# A minibinder on the helices of a phage tail fiber protein

The starting design was an 86-residue minibinder that laid its second and third helices against a helical face of the tail fibers protein from Cleopatravirinae, shown here as what may be a single domain.

Target sequence: MATDVIKIQANIVSKGDILVYARKKYTIVYTLHFGSTVQLQYDGGYFNFNEGRIVEIVDKRIEMPTIGFPNQIHPVFLPVENNMETLNIQNAIEAQRILLQKLEQMLDLQQLAPTEDGKIAIGNCNIRVDKASIVKAARDEMKVAASKSAELIKKL

Starting binder: MSAEERRLERQMMRNERQIDAIIAEPNFSPASGRRAVRVFDRQIRVMVRAARYFARNPNYSPLFYRRFMRHLRRALRAMERVLRRL

In silico complex, binder last:
């Protein structure tokens, strides 16, 4: 009972994809990108992968790949002339996903009401930070992420 | 261009029109920003499908590829526009 899979970089896995890992299937319900890490969340847990880590997801097309030795499913896995271009596209999209994540985080931070000492709790940890400081840092990070995204797009 | 390539481009253009409309709202607010985030998320998913399409179909249309690059740049500029309104 073989599951048809495709190999992609972890950074382009999306909500609704079914990750195949350690002989189990995980329906991805949310993705979070931070630094060089992508977190793929499923109902009950998550995986952290390096953004360039090649992972397998279920191929939902009807068409079956030819099974060979070795597994030659698609050009993303094999070293072909288009491998660098495909990776560059994925990296550019990843940079924009990171920028979008930071935009959403800033919106979330702006909505949090600080306590009288000006602090808010962030994430799922008990870290309390000054709201004005963390919002400023988020804006600065977004400017850096936008600049990096622009640089990656120029190289395409 | 193939039918799949045209479908992907139509989806990107629809999302772009929605984002432009949100940015043009006279009373832009944090709620406007959240609606824009939802549309940007949808656009990134379309771009991911395009990236998967390029990976699976090495004979993709060069015209679609060039248009995809324009859509990618446009998405970046639109996010910067939303940021400036916040």
């Amino acid at each position: 009972m073989a599951t048809d899979v495709i190999k992609i970089q972890a950074n382009i896995v999306s909500k609704g994809d079914i990750l195949v890992y350690a002989r189990k299937k995980y329906t991805i319900v949310y993705t979070l990108h931070f630094g060089s890490t992508v977190q793929l969340q499923y109902d009950g847990g998550y995986f952290n992968f390096n953004e360039g880590r090649i992972v397998e997801i279920v191929d939902k097309r009807i068409e079956m790949p030819t099974i060979g030795f070795p597994n030659q499913i698609h050009p993303v896995f094999l070293p072909v002339e288009n491998n660098m271009e495909t990776l560059n596209i994925q990296n550019a999209i990843e940079a924009q996903r990171i920028l979008l994540q930071k935009l959403e985080q800033m919106l979330d931070l702006q909505q949090l009401a600080p306590t009288e000492d000006g602090k808010i709790a962030i994430g799922n940890c008990n870290i309390r930070v000054d709201k004005a400081s963390i919002v400023k840092a988020a804006r600065d990070e977004m400017k850096v992420a936008a600049s990096k995204s622009a640089e990656l797009i120029k190289k395409l | 261009m193939s039918a799949e390539e045209r479908r992907l481009e139509r989806q990107m253009m629809r999302n772009e029109r929605q984002i432009d409309a949100i940015i043009a709202e006279p009373n832009f607010s944090p709620a406007s920003g959240r609606r824009a985030v939802r549309v940007f998320d949808r656009q990134i998913r379309v771009m991911v499908r395009a990236a998967r399409y390029f990976a699976r179909n090495p004979n993709y249309s060069p015209l679609f590829y060039r248009r995809f690059m324009r859509h990618l740049r446009r998405a970046l500029r639109a996010m910067e526009r939303v940021l400036r309104r916040l």

All structures here were computed, and every verdict on binding is a prediction from a modelled interface rather than a measurement.

The target offered a greasy stripe running from Ile89 and Ile93 through Leu100 and Leu103 to Leu107. The binder's second helix followed it with Phe54, Met47, Ile44, Phe40 and Val37, while its Arg34 paired with target Asp108. The third helix shared that stripe and also reached a neighboring target helix, where binder Leu76 nestled among Ala146, Ser149, Ala150 and Ile153.

Each step made a few swaps in the parent sequence, meaning the best binder up to that point.

## The hydrophobic stripe and its edges

With Val48Glu and Tyr65Phe, the first step, the binder was predicted to hold the target about as tightly as its parent. Val48 had leaned on target Ile12; the glutamate instead lay against Ile93 and formed a salt bridge with Arg97. Phe65 covered target Ile89 as the tyrosine had, though binder Met69 lost touch with that residue. Gains and losses may have cancelled, and the parent sequence stayed.

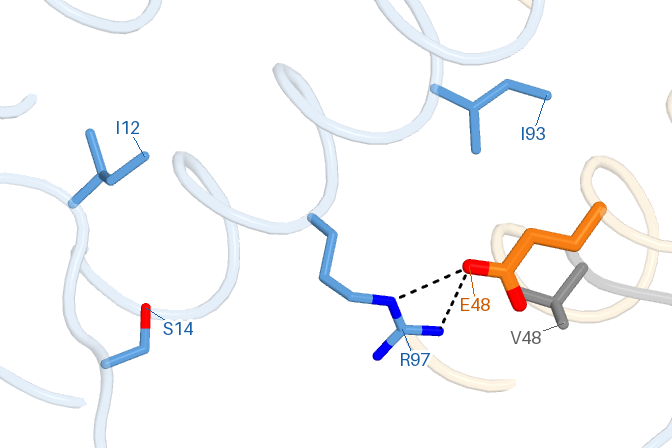
Val48Glu near target Ile12, Ile93 and Arg97, with the old side chain gray, the new one orange and target residues blue. Throughout, dashed lines are the polar contacts of just the one model drawn; the text follows the consensus of the predictions, so the two can differ.

With Met47Phe, Met79Leu and Leu83His, predicted binding improved. Phe47 took over the contact with target Ile93, offering a broader, stiffer surface. Leu79 kept target Leu99 and Leu100 but let go of Gln96. His83 still rested on target Met106 and Met142, and it added packing and a hydrogen bond with Arg139. A ring that can both pack and accept a hydrogen bond plausibly suited this border between greasy and polar surface, although no swap could be credited alone. All three entered the parent sequence.

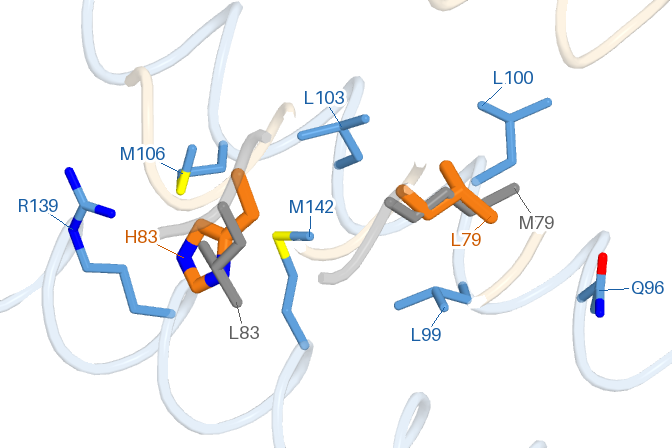
Leu83His and Met79Leu beside target Leu99, Leu100, Met106, Arg139 and Met142.

Tyr65Phe with Val82His probably impaired binding severely, going by the model. The binder docked differently: position 65 left target Glu85 and Ile89 for Leu103, Met106 and Leu107, while position 82 went from grazing Leu103 to grazing Ile89. Phe65 had been tolerated in the first step, so suspicion fell on the larger, more polar histidine beside the stripe, though the background had also changed. Neither swap was kept.

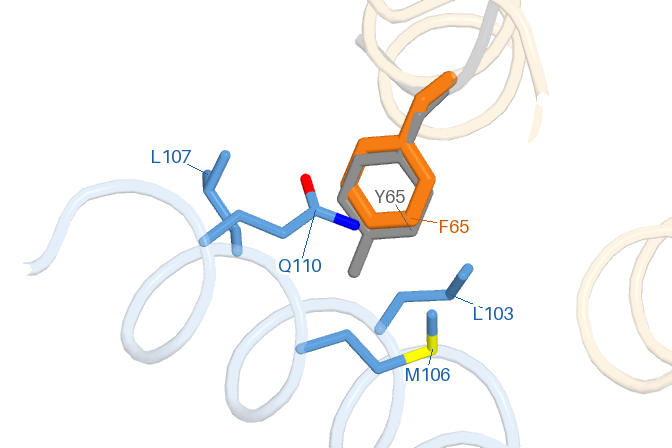
Tyr65Phe with target Leu103, Met106 and Leu107, the parent superimposed on the variant's model.

The computed effect of Phe47Tyr and Leu72Ala was strongly unfavorable. In an altered pose, Tyr47 sat on target Leu100 and Leu103 instead of Ile93. Leu72 had made a backbone hydrogen bond with target Gln96, whereas Ala72 had no lasting partner. A hydroxyl added to a greasy contact, or the loss of leucine's bulk, could have unsettled the fit, and the pair was dropped.

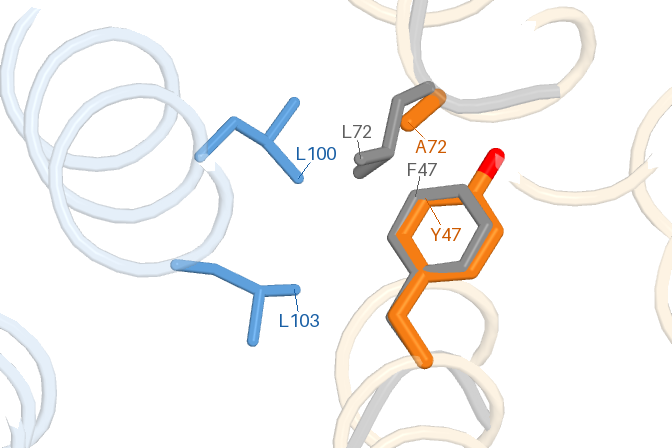
Leu72Ala and Phe47Tyr with target Leu100 and Leu103, the parent superimposed on the variant's model.

Modelled engagement with the target fell after Gly33Tyr and Glu80Lys. The glycine had only brushed target Leu107, whereas Tyr33 packed against Leu103 and Leu107 and hydrogen-bonded to the Leu103 backbone. Lys80, however, mostly gave up the glutamate's contact with target Ala146. Binder Leu79 and His83 picked up target Leu103, but Val37 lost it, Leu76 lost Ala146 and Leu79 lost Leu100. The additions seemed to come at the expense of established packing, and the parent sequence stood.

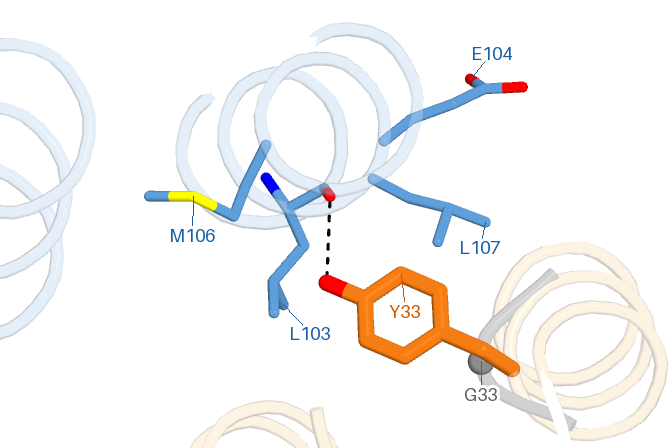
Gly33Tyr beside target Leu103, Glu104, Met106 and Leu107.

## Around target Gln96 and Leu100

The variant carrying Ile44Tyr, Tyr65Ile and Leu79Thr was predicted to bind far less tightly and was discarded. No reliable docking emerged, so only the parent offered clues. There, Ile44 and Leu79 both pressed on target Leu100, and Tyr65 covered Glu85 and Ile89. A large ring might have crowded Leu100 on one side while a short, polar threonine left it poorly covered on the other.

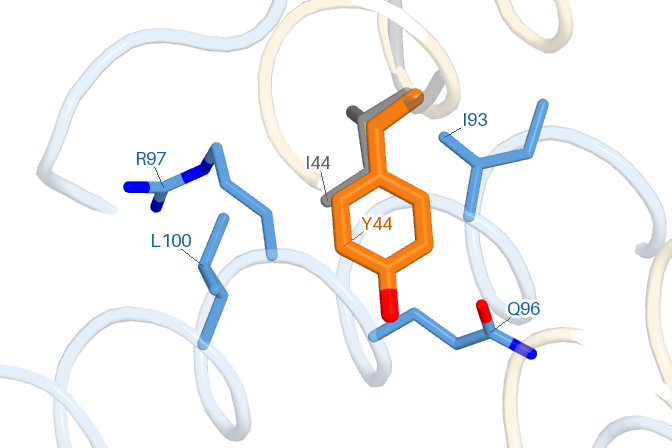
Ile44Tyr with target Ile93, Gln96, Arg97 and Leu100, the variant superimposed on the parent's pose.

With Val37Trp and Leu79Val, computed binding weakened sharply. Val37 had fitted against target Leu100, Leu103 and Glu104. In a new pose, the tryptophan lay among Ala92, Ile93, Gln96 and Ile153, with hydrogen bonds involving Gln96 and Ser149. Position 79 moved from target Leu99 and Leu100 to Ile93 and Arg97. Tryptophan may have been too big for the valine's niche, and Val79 too short for the leucine's. Both were left behind.

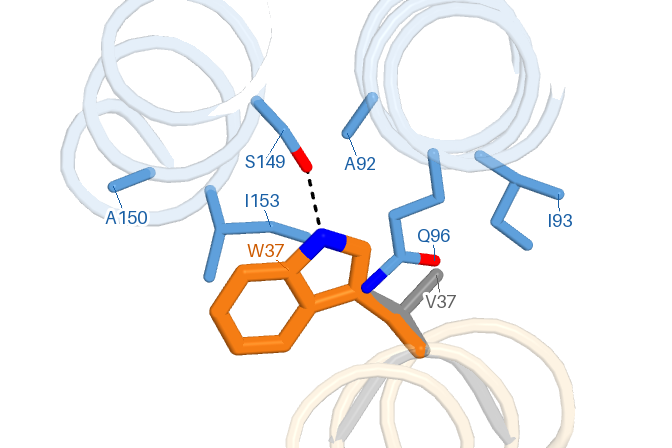
Val37Trp with target Ala92, Ile93, Gln96, Ser149 and Ile153, the parent superimposed on the variant's model.

## The neighboring target helix and the Ile89 end

Leu76Lys with His83Lys probably did great harm to predicted binding, and neither was retained. The model could not place this binder with confidence. Leu76 had filled the uncharged patch around target Ala150 and Ile153, where a lysine would likely be buried without a partner. Lys83 would also have put a positive charge where histidine had bonded to target Arg139.

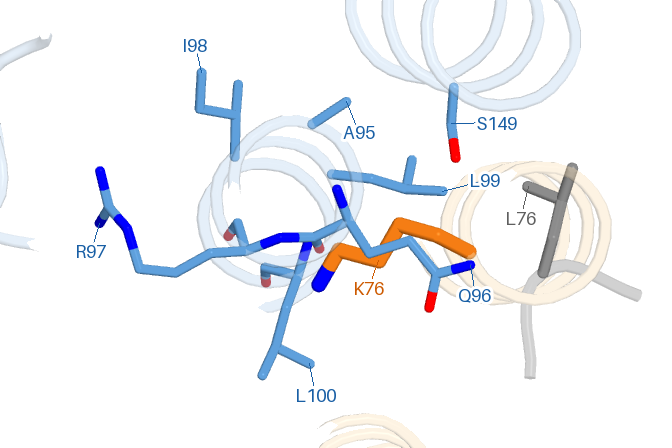
Leu76Lys with target Gln96, Leu99, Leu100 and Ser149, the variant superimposed on the parent's pose.

The predicted effect of Tyr65Pro and Arg73Gly was heavily unfavorable, again without a trustworthy pose. Tyr65 had rested on target Glu85 and Ile89, and Arg73 on Ile153. Besides removing those side chains, the swaps put two poor helix formers into the third helix, which may have undermined the surface it presented. The parent sequence was unchanged.

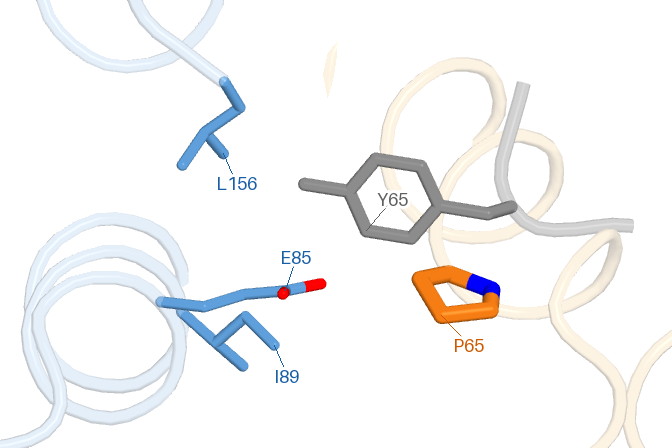
Tyr65Pro near target Glu85, Ile89 and Leu156.

## Along the middle of the stripe

Modelled engagement was much reduced by Asp41Glu, Ile44Leu and Ala55Ser. Asp41 had skimmed target Leu100, but the longer glutamate came close to Glu104, a like charge. Leu44 kept target Arg97 and traded Leu100 for Gln96. Ser55, replacing a marginal contact, gained a hydrogen bond to target Glu81. Meanwhile binder Val37, Glu80 and Leu86 each lost an interaction. Repulsion and thinner cover of Leu100 could have outweighed the new bond, and the set was dropped.

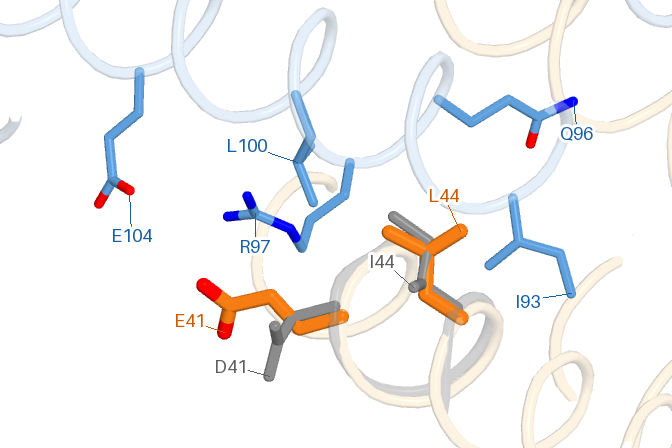
Ile44Leu and Asp41Glu near target Gln96, Arg97, Leu100 and Glu104.

The Phe47Met and Leu72Ile variant was expected to bind much less tightly. Met47 kept no stable hold on target Ile93, and Ile72 lost the backbone hydrogen bond with Gln96. Binder Val37 and Leu76 also slipped from target Glu104 and Ser149, respectively. Methionine had reached Ile93 in the starting design, so the branching of Ile72 close to the backbone may have contributed. Neither swap went forward.

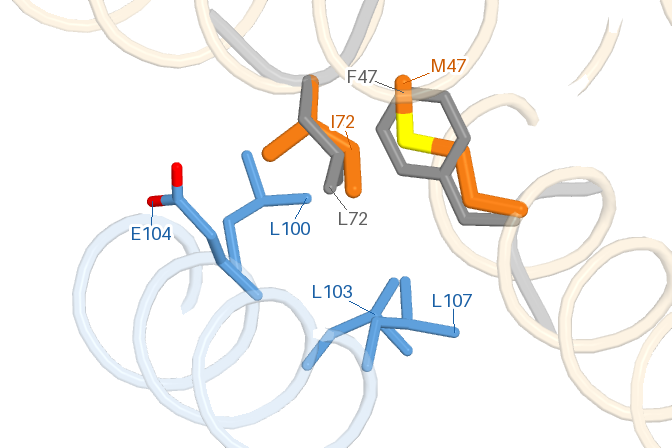
Leu72Ile and Phe47Met with target Leu100, Leu103 and Leu107, the parent superimposed on the variant's model.

With Val48Ile and Ala51Val, predicted binding dropped steeply. Both parent residues had only skimmed target Ile93, with Ala51 also near Ile89. The binder settled elsewhere, leaving Ile48 without a consistent contact and Val51 on target Leu103 and Leu107. Those light contacts may have offered little room for extra hydrophobic bulk, and the parent sequence remained.

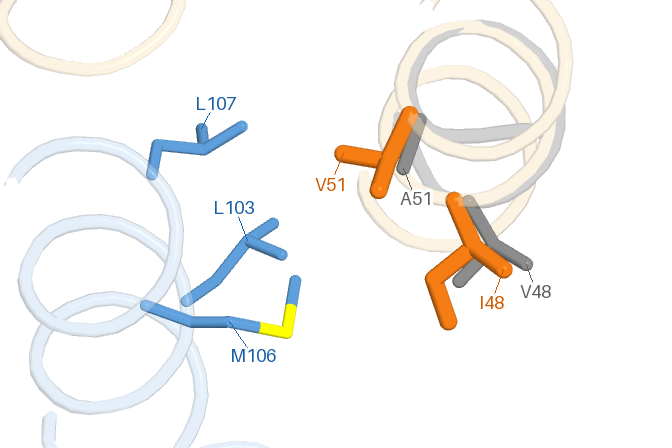
Ala51Val and Val48Ile with target Leu103, Met106 and Leu107, the parent superimposed on the variant's model.

## The polar rim and the ends of the interface

Tyr53Leu with His83Lys probably weakened binding greatly in the model, which found no convincing placement. Tyr53 had no regular partner on the target, so contacts said little about that swap. His83 had engaged target Met106, Arg139 and Met142. Its replacement by lysine had now accompanied two large losses, consistent with repulsion from Arg139, though it was never tested alone. The pair was set aside.

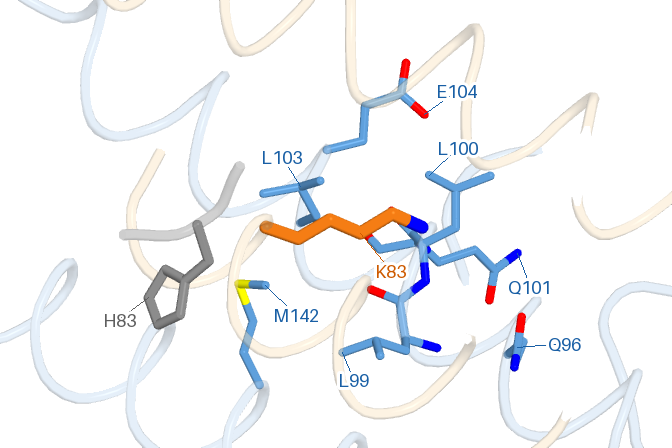
His83Lys with target Leu99, Leu100, Leu103 and Met142, the variant superimposed on the parent's pose.

The computed effect of Arg34Tyr and Val48Glu was favorable. Arg34 had packed on target Leu107, paired with Asp108 and hydrogen-bonded to Gln111. Tyr34 gave up the salt bridge but packed on both Leu107 and Gln111, and it hydrogen-bonded to Asp108 and to the backbone of Leu107 and Asp108. Glu48 exchanged a faint touch on target Ile93 for a salt bridge with Arg97, which binder Asp41 now joined. Glu48 had brought no net gain in the first step, which hinted at a role for the tyrosine, but the partner swap and background differed. Both joined the parent sequence.

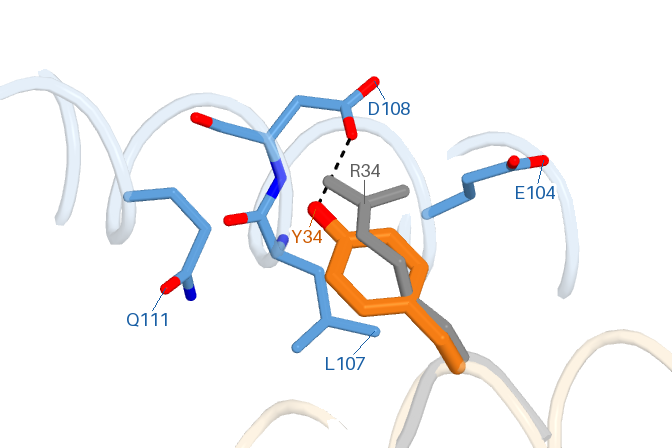
Arg34Tyr beside target Glu104, Leu107, Asp108 and Gln111.

Modelled engagement declined with Tyr34Arg and His83Arg. Arg34 recovered its salt bridge with target Asp108 and its hydrogen bond to Gln111, but lacked the tyrosine's bonds to the backbone. Arg83 kept only target Met142, losing Met106 and the hydrogen bond to Arg139. Either change could have been responsible, and both rings stayed in the parent sequence.

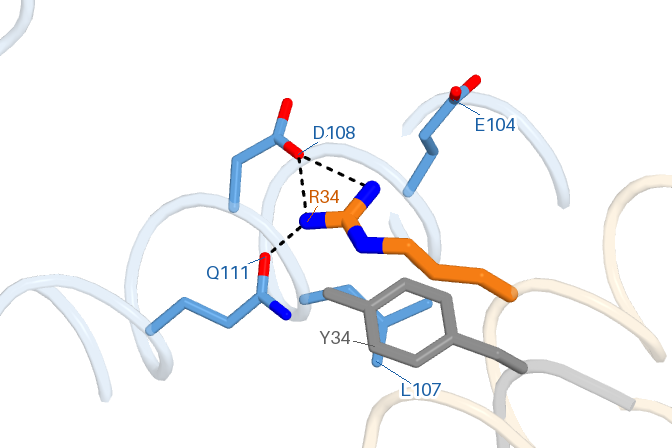
Tyr34Arg beside target Glu104, Leu107, Asp108 and Gln111.

The variant with Tyr65Arg, Arg73Gln and Leu76Arg was predicted to bind far more weakly. The pose changed, and none of the three new residues held a lasting contact. Their predecessors had covered target Ile89, Ile153 and the patch around Ala150, surfaces probably ill suited to added charges. These swaps were not kept.

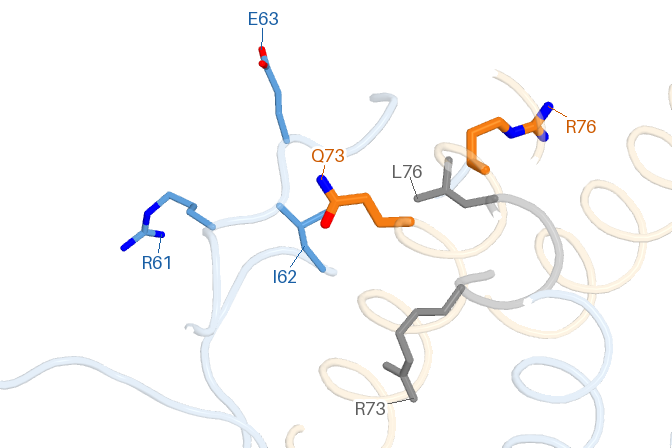
Leu76Arg and Arg73Gln with target Arg61, Ile62 and Glu63, the parent superimposed on the variant's model.

## What this target wants

The best design carried Arg34Tyr, Met47Phe, Val48Glu, Met79Leu and Leu83His. It was predicted to bind far better than the starting design, with a confidently modelled interface.

Final binder: MSAEERRLERQMMRNERQIDAIIAEPNFSPASGYRAVRVFDRQIRVFERAARYFARNPNYSPLFYRRFMRHLRRALRALERVHRRL

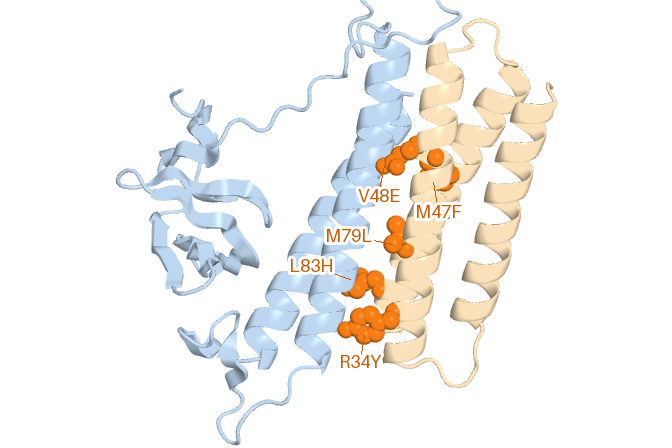
The final complex, with the target pale blue, the binder pale orange and side chains that differ from the start as orange spheres.

Swaps always came in groups, so preferences at single positions remained inferences. The predictions favored a closely fitted hydrophobic core: binder Val37, Phe40, Ile44 and Leu79 around target Leu100, aromatic rings at 47, 54, 65 and 68 over target Ile89 and Ile93, and leucines at 72 and 76 against target Ile153.

At the rim, they favored neutral rings able to pack and hydrogen-bond, namely Tyr34 by target Leu107 and Asp108, and His83 by target Met106, Met142 and Arg139. Acidic residues at binder positions 41 and 48 complemented target Arg97, with the short aspartate preferred at 41.

The predictions argued against positive charge at binder positions 76 and 83, extra bulk at 37, 44, 51 and 82, shorter or differently branched residues at 72 and 79, and proline or glycine within the third helix.